Client: How does a small protein grip a surface where oily side chains lie among charges of both signs? That is the problem at this site on a bacterial protein of the polyketide cyclase / dehydrase and lipid transport family.

The target sequence, possibly a single domain, is: MTDIVTVTENGRYRLHLERRLHHNCDEVWRVLRRLHPECVGTGMACRARPPNLLEYACGEIVLRWDITSDGHSRSVLRFSHCCPSRQDGIEEMGWWLTELDVLGELLDGVNVTDFRRRAEDMIDRCRRAFE

The starting design, an 84-residue minibinder, is: GRQTLVLPKSNARLRIRAYEKVRERFGAENVPVLRVQDNTGELAGTTTVWGEFRKMSRKKFFREIRILLVEVMQEMAANGEDLD

Co-folded model of the target and the binder:
């Protein structure tokens, strides 16, 4: 598992998260699309190449998911997100780490509870890590 | 302000149920109006109307939607309902 946070010279915060899943790309794609509905509107662009790529922009922010095969009934889910500031980046990291854990739990058929509280706890952990 | 989200018919039951929960939680006047794309007319006009997110940013809205989608998915599965 390689979850990486980098800071660019311009103070932007780049998040790269990865999950190794015991599900093929089509299964992961199906759950991903249930959680991330297509968005239509001014300033939004969406690119989808099922079952491997979902990318969309909201203003200056681009969100990207890549799903690649890792053998039979296995895949690697990669998420990337670029934030304008360090403070935003800490909250986004805590939030997205939790969202990816939840995605994996849904795939595994695990009952998900306390999503919001788990995200808030993870944000606090991320804040302490950057103190 | 009022926002209209255009969603593919796929997963419509799930998304409508989750959106109804968002409306109940935050008040109908504070969330976008959900519209389901008509799959019988793939080019049928669905109007996307973007309004003002005065009480809820776009980012927060989609996060609240995902939280409720997880809850609804689990409820529908427990009841034997089709997610698609």
């Amino acid at each position: 598992m390689t979850d990486i946070v980098t800071v660019t010279e311009n103070g932007r915060y780049r998040l790269h998260l990865e999950r190794r899943l015991h599900h093929n790309c089509d299964e992961v794609w199906r759950v991903l699309r249930r959680l991330h509905p297509e968005c239509v509107g001014t300033g939004m662009a969406c690119r989808a190449r099922p079952p491997n790529l979902l990318e969309y922009a909201c203003g200056e922010i681009v969100l990207r998911w890549d799903i690649t095969s890792d053998g039979h009934s296995r895949s690697v889910l990669r998420f990337s997100h670029c934030c304008p500031s360090r403070q935003d980046g800490i909250e986004e990291m805590g939030w997205w780490l939790t969202e990816l854990d939840v995605l994996g739990e849904l795939l595994d058929g695990v009952n998900v509870t306390d999503f919001r509280r788990r995200a808030e706890d993870m944000i606090d952990r991320c804040r302490r890590a950057f103190e | 302000g009022r926002q209209t989200l255009v969603l593919p018919k796929s997963n419509a039951r799930l998304r409508i149920r989750a959106y109804e929960k968002v409306r109940e939680r935050f008040g109908a006047e504070n969330v976008p109006v959900l519209r389901v794309q008509d799959n019988t007319g793939e080019l049928a006009g669905t109007t996307t109307v973007w309004g003002e997110f005065r009480k809820m940013s776009r980012k927060k809205f989609f996060r609240e939607i995902r939280i409720l989608l997880v809850e609804v998915m689990q409820e529908m599965a427990a009841n034997g309902e089709d997610l698609d």

Consultant: It has to cover nonpolar surface without stranding charged groups away from water or a partner. Every structure here, and every verdict on whether binding rises, falls or holds, comes from computation rather than measurement.

Client: The first variant changes Val70 to Ile and Gln74 to Leu in the binder's second helix. Val70 nestles among the target's Val102, Leu106, Val112 and Phe115. Gln74 lies against target Asn111 and Val112, hydrogen bonding to the latter's backbone.

Consultant: The pair is predicted to be severely damaging, and the start remains the running best. No reliable bound arrangement emerges, so there are no new contacts to read. Isoleucine may crowd a snug pocket, and leucine's side chain cannot hydrogen bond, but either mutation could be responsible.

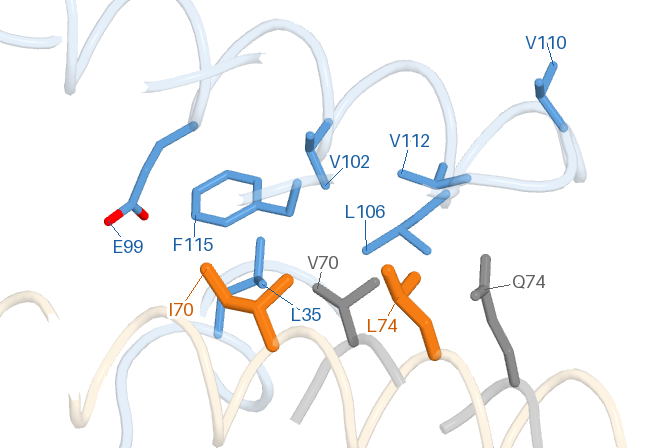
Val70 to Ile and Gln74 to Leu near target Val102, Leu106, Val112 and Phe115, with old side chains gray, new ones orange and target residues blue. The close-ups each come from a single predicted structure, whose polar contacts are dashed; some don't hold up in repeat predictions, and the text doesn't count them.

Client: What about Leu83 to Ala? This binder loop residue rests on the target's Arg34.

Consultant: It is predicted to be tolerated, without gain, so it is not kept. Alanine only grazes Arg34. Binder Asp84 also loses its salt bridge to that arginine, and binder Leu7 leaves target Pro37. These contacts appear dispensable.

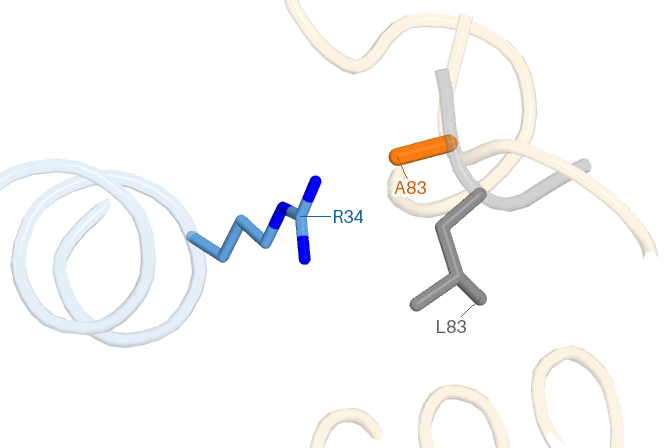
Leu83 to Ala beside target Arg34.

Client: Take Thr4 to Val with Arg58 to Tyr. The binder's Thr4, in a loop, brushes target Val40, while Arg58, in the second helix, leans on target Cys58.

Consultant: In silico this runs level with the start, which stays. Val4 finds no lasting contact, and Tyr58 just reaches target Thr42. Binder Leu5 and Lys59 gain packing on target Cys39 and Glu92 respectively, perhaps offsetting small losses.

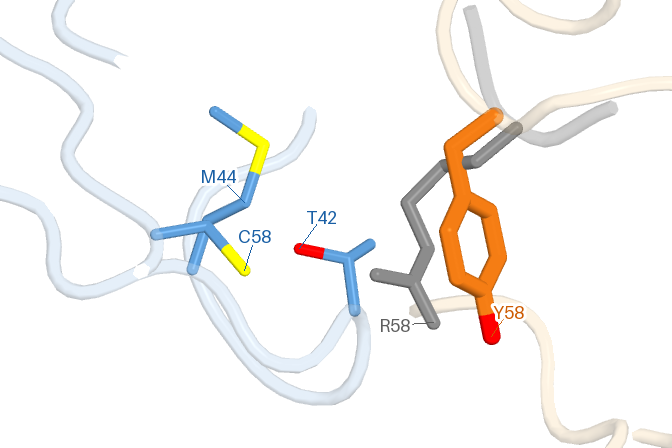
Arg58 to Tyr near target Thr42, Met44 and Cys58.

Client: And Asn11 to Glu, in the binder's first helix? The asparagine makes only glancing contact with target Arg34.

Consultant: This variant outperforms the start in silico and becomes the running best. Glu11 forms a salt bridge with target Arg33, while binder Leu5 settles on target Val40 and binder Leu7 leaves Pro37. A longer, negative side chain probably suits this arginine-rich stretch better than a neutral amide.

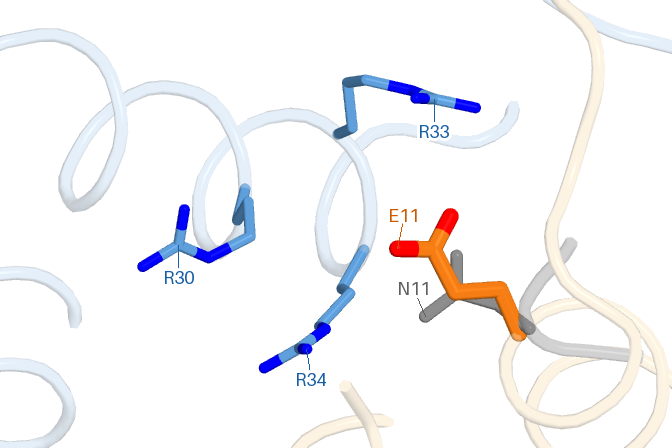
Asn11 to Glu near target Arg30, Arg33 and Arg34.

Client: With Glu11 in place, how does Glu64 to Gln fare? This glutamate in the binder's second helix forms a salt bridge with target Arg116.

Consultant: The mutation is predicted to be damaging, and Glu64 stays. Glutamine still hydrogen bonds to Arg116. It has nearly the same shape but no charge, so the neutral bond seems an incomplete substitute for the ion pair.

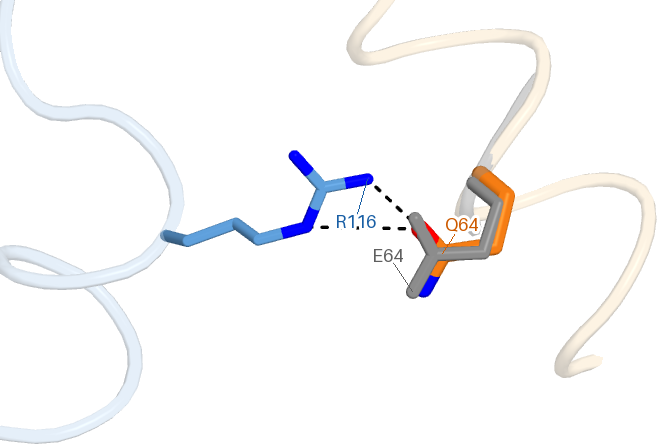
Glu64 to Gln beside target Arg116.

Client: Consider Arg15 to Asn in the binder's first helix. In the running best, that arginine lies against target Pro37.

Consultant: The prediction hardly moves, so nothing is carried forward. Asn15 keeps only faint contact with Pro37, and binder Phe62 leaves it, but binder Trp50 now packs there. Binder Arg66 also gains target Trp95. It looks as though different side chains can take turns covering the proline.

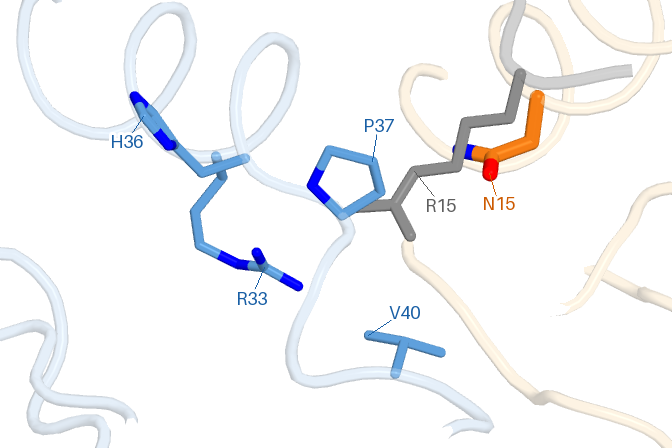
Arg15 to Asn near target Arg33, His36, Pro37 and Val40.

Client: What happens with Leu68 to Phe and Ala77 to Lys? Both sit in the binder's second helix, and neither consistently touches the target.

Consultant: Together they are predicted to be advantageous, and both join Glu11 in the running best. Phe68 skims target Arg116, and Lys77 skims target Gly109. Elsewhere, binder Trp50 packs on target Pro37 and hydrogen bonds to its backbone. The binder may be seated better, but such light direct contacts do not explain the gain, and neither mutation can be credited alone.

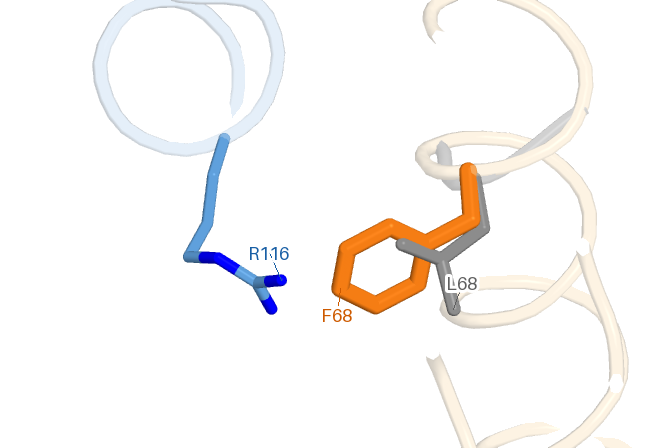
Leu68 to Phe beside target Arg116.

Client: Now Glu42 to Asp with Ile65 to Leu. The binder's Glu42 is in a loop with no regular target contact, and Ile65, in the second helix, grazes target Pro37.

Consultant: The pair is neutral in silico and is set aside. Asp42 still has no partner, and Leu65 grazes the same proline. Conservative swaps at such marginal positions plausibly leave the interface as it is.

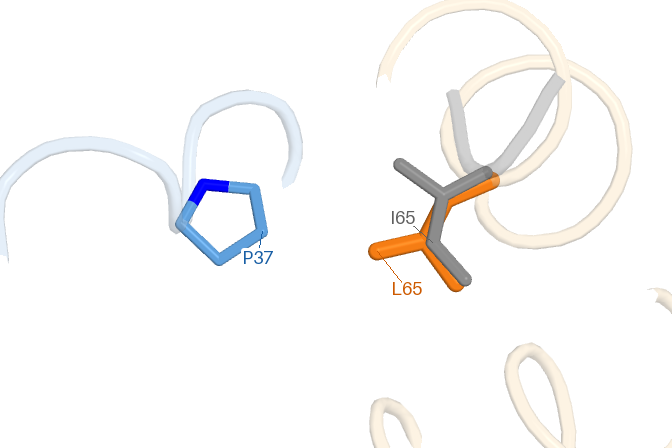
Ile65 to Leu beside target Pro37.

Client: How about Arg15 to Met? The binder's arginine packs against target Pro37, now with its positive charge close to that of target Arg33.

Consultant: Methionine is predicted to be tolerated, but does not displace the running best. It keeps the Pro37 contact and removes the like-charge pairing. Binder Thr4 gains a backbone hydrogen bond with target Thr42, and binder Leu5 and Leu7 pack on target Glu38 and Pro37. However, Trp50 loses its hydrogen bond, and Glu11 loses target Arg34, its salt-bridge partner in the running best. The gains and losses may cancel.

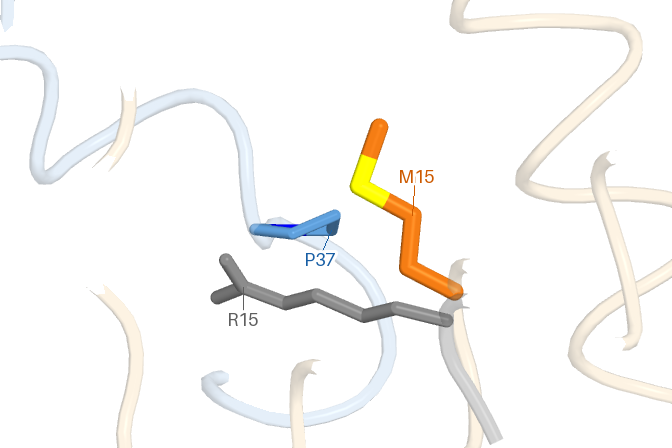
Arg15 to Met beside target Pro37.

Client: And Lys55 to Gly, in a binder loop with no persistent target contact?

Consultant: Predicted binding is essentially unchanged, and Lys55 stays. Glycine makes no contact either, although binder Arg58 picks up target Met44 and binder Asp84 pairs with target Arg30. The loop apparently accepts the extra flexibility.

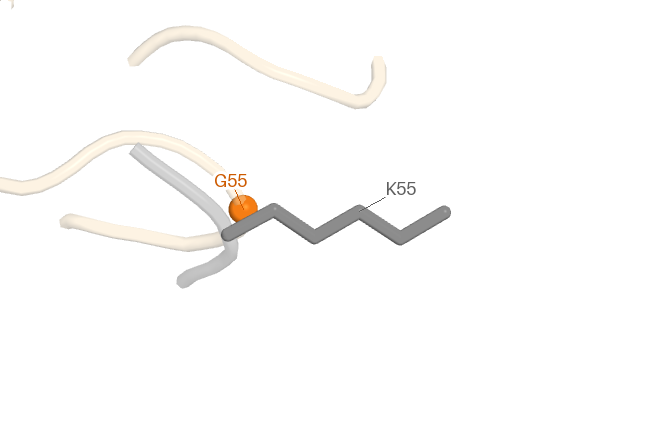
Lys55 to Gly, with no target residue close enough to draw.

Client: Suppose we change the binder's Glu64 to Asp, where the glutamate pairs with target Arg116.

Consultant: That underperforms the running best in silico and is dropped. The salt bridge survives, but the binder shifts. Its Trp50 and Phe62 lose target Pro37, while new contacts form with target Glu38, Val40 and Met44. Aspartate is one carbon shorter, so keeping the ion pair may pull the binder out of place.

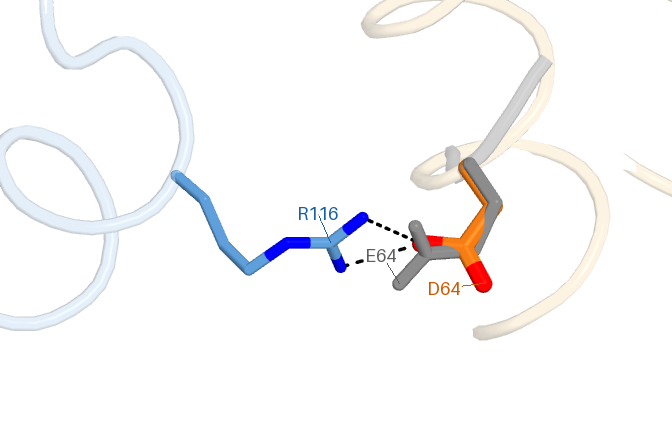
Glu64 to Asp beside target Arg116.

Client: What of Trp50 to Tyr, in the binder's second strand? The tryptophan covers target Pro37 and hydrogen bonds to its backbone.

Consultant: Tyrosine is predicted to be tolerated, with no advantage, so Trp50 remains. The new ring still packs on Pro37 but lacks the hydrogen bond, and binder Asp84 gains a salt bridge with target Arg30. That hydrogen bond seems optional.

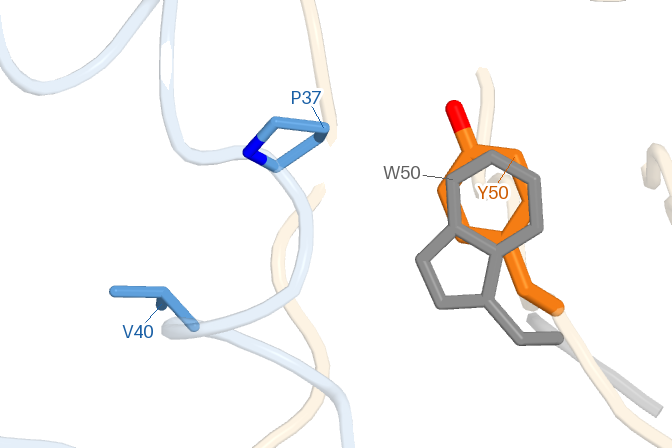
Trp50 to Tyr near target Pro37 and Val40.

Client: Another variant combines Arg15 to Met with Asp82 to Ser. The binder's Arg15 sits on target Pro37 near Arg33, and Asp82, in a loop, has no steady partner on the target.

Consultant: It ties with the running best in silico, and neither mutation is adopted. Met15 packs on Pro37, with the same surrounding gains and losses as when it comes alone. Ser82 stays uninvolved, suggesting that this position contributes little.

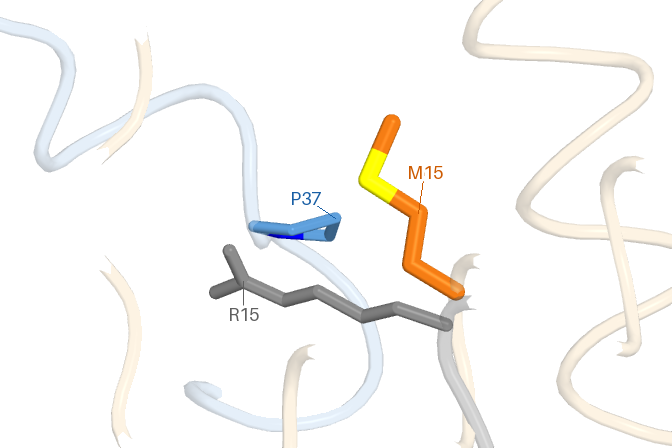
Arg15 to Met beside target Pro37, in the variant that also carries Asp82 to Ser.

Client: How does Ile67 to Met do? In the binder's second helix, Ile67 fits against target Trp95, Phe115 and Arg116.

Consultant: The swap makes no appreciable predicted difference and is not retained. Methionine touches the same residues, while binder Arg63 and Asp84 gain salt bridges with target Glu99 and Arg30. This patch seems to accept a flexible nonpolar chain as readily as a branched one.

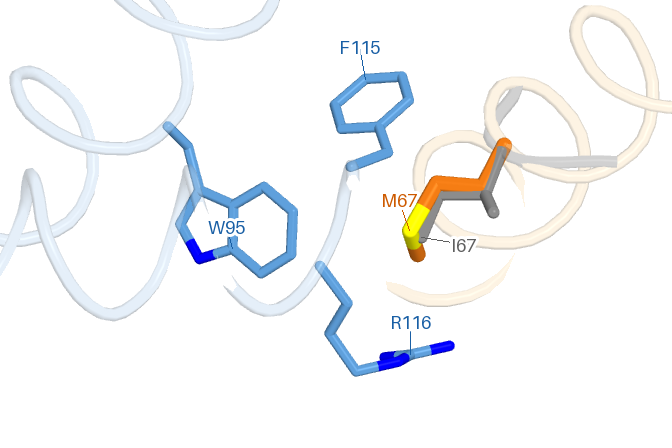
Ile67 to Met against target Trp95, Phe115 and Arg116.

Client: What about the binder's Glu64 to Tyr, again at the salt bridge with target Arg116?

Consultant: This is predicted to be tolerated, though Glu64 stays in the running best. Tyrosine packs against Arg116, and aromatic rings often interact well with arginine's flat, charged head. So a negative charge is not essential. One reading is that this position needs enough reach plus either a charge or a broad ring: aspartate lacks the reach, and glutamine has neither charge nor ring.

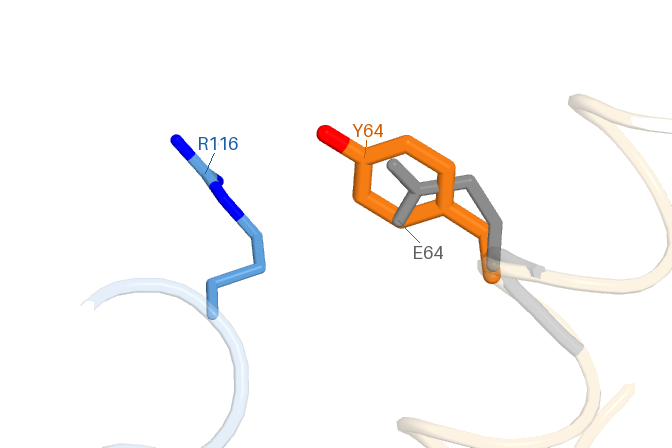
Glu64 to Tyr beside target Arg116.

Client: Then Arg63 to Trp, in the binder's second helix. The arginine bridges to target Glu92 and lies along target Trp95.

Consultant: The variant underperforms in silico, so Arg63 is kept. Tryptophan packs on target Trp95, Trp96 and Glu99, but gives up the salt bridge, and the binder moves. Its Trp50 and Phe62 leave target Pro37. Binder Lys59 gains ion pairs with target Asp88 and Glu91, and binder Arg15 bonds to the backbone of target Arg33, yet these do not compensate. A bulky neutral ring probably suits this acidic surface less well.

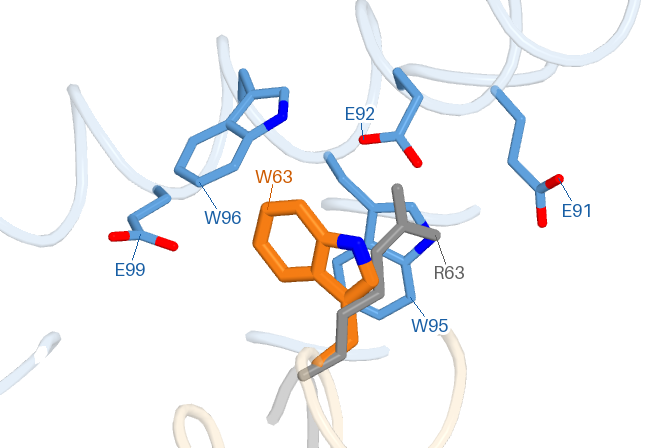
Arg63 to Trp near target Glu92, Trp95, Trp96 and Glu99.

Client: And Gln3 to Asn with Glu11 to Ser? The binder's Gln3, in a loop, brushes target Gly41 and Thr42, while Glu11 packs and pairs with target Arg34.

Consultant: The combination is predicted to be damaging and is discarded. Neither shorter side chain holds a target contact. The binder shifts, its Trp50 leaves target Pro37, and its Leu83 loses a backbone hydrogen bond to Arg34, though Arg15 gains one to the backbone of target Arg33. Losing the acid is a plausible cause, given its earlier benefit, but the mutations are not separated, and the Met15 variants lose that salt bridge without a net penalty.

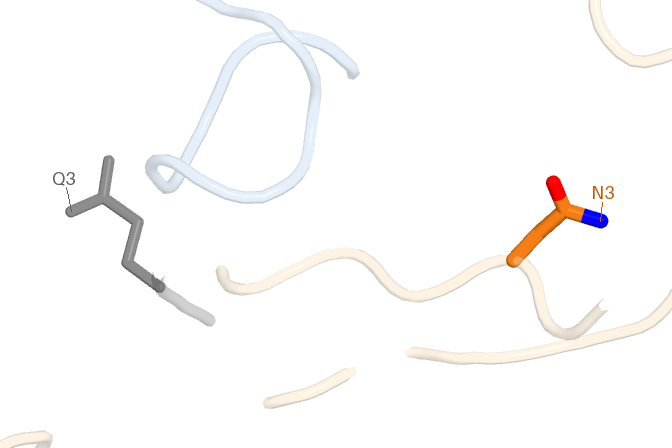
Gln3 to Asn, with the old binder laid onto the new pose and no target residue close enough to draw.

Client: What about the binder's Ile67 to Val, at the contact with target Trp95, Phe115 and Arg116?

Consultant: Valine performs comparably in silico, leaving the running best as it is. Though smaller, it reaches the same residues. As with methionine, nonpolar character seems to matter more than exact shape.

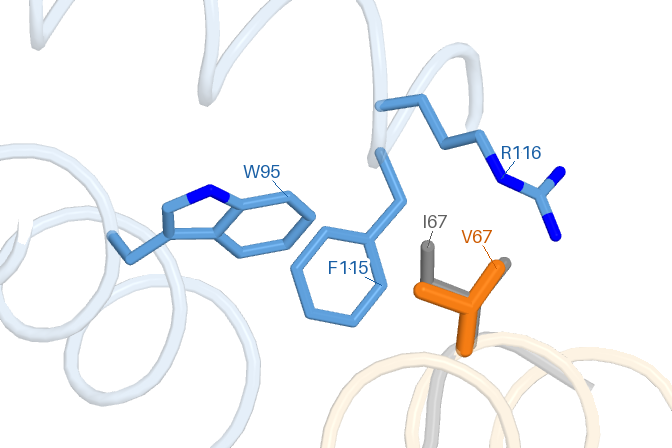
Ile67 to Val against target Trp95, Phe115 and Arg116.

Client: Which design comes out best overall?

Consultant: The one carrying Asn11 to Glu, Leu68 to Phe and Ala77 to Lys. It far outperforms the start in silico, and its interface is predicted with confidence.

Its sequence is: GRQTLVLPKSEARLRIRAYEKVRERFGAENVPVLRVQDNTGELAGTTTVWGEFRKMSRKKFFREIRIFLVEVMQEMKANGEDLD

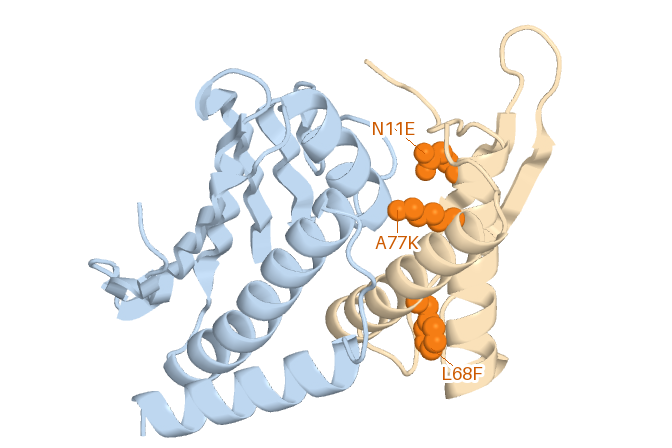
The final complex, with the target pale blue, the binder pale orange and side chains that differ from the start as orange spheres.

Client: So what does this target want from a binder?

Consultant: The predictions favor an interface built on the binder's second helix, with a nonpolar center and matched charges around it. Val70 sits among target Val102, Leu106, Val112 and Phe115, with Gln74 bonding to the Val112 backbone. Position 67 takes isoleucine, methionine or valine against target Trp95 and Phe115. Binder Arg63 and Lys59 meet target Glu92, and binder Arg66 meets Glu38 and Glu99, although Lys59 and Arg66 are never varied.

They also favor glutamate at binder position 11 facing target Arg33 and Arg34, glutamate or tyrosine at 64 facing target Arg116, and Phe68 with Lys77 as a pair. Tryptophan or tyrosine at 50 can cover target Pro37, a contact lost in several shifted, weaker-predicted variants. Binder positions 15, 55 and 83 look permissive. The predictions argue against glutamine or aspartate at 64, tryptophan at 63, Asn3 with Ser11, and most strongly Ile70 with Leu74.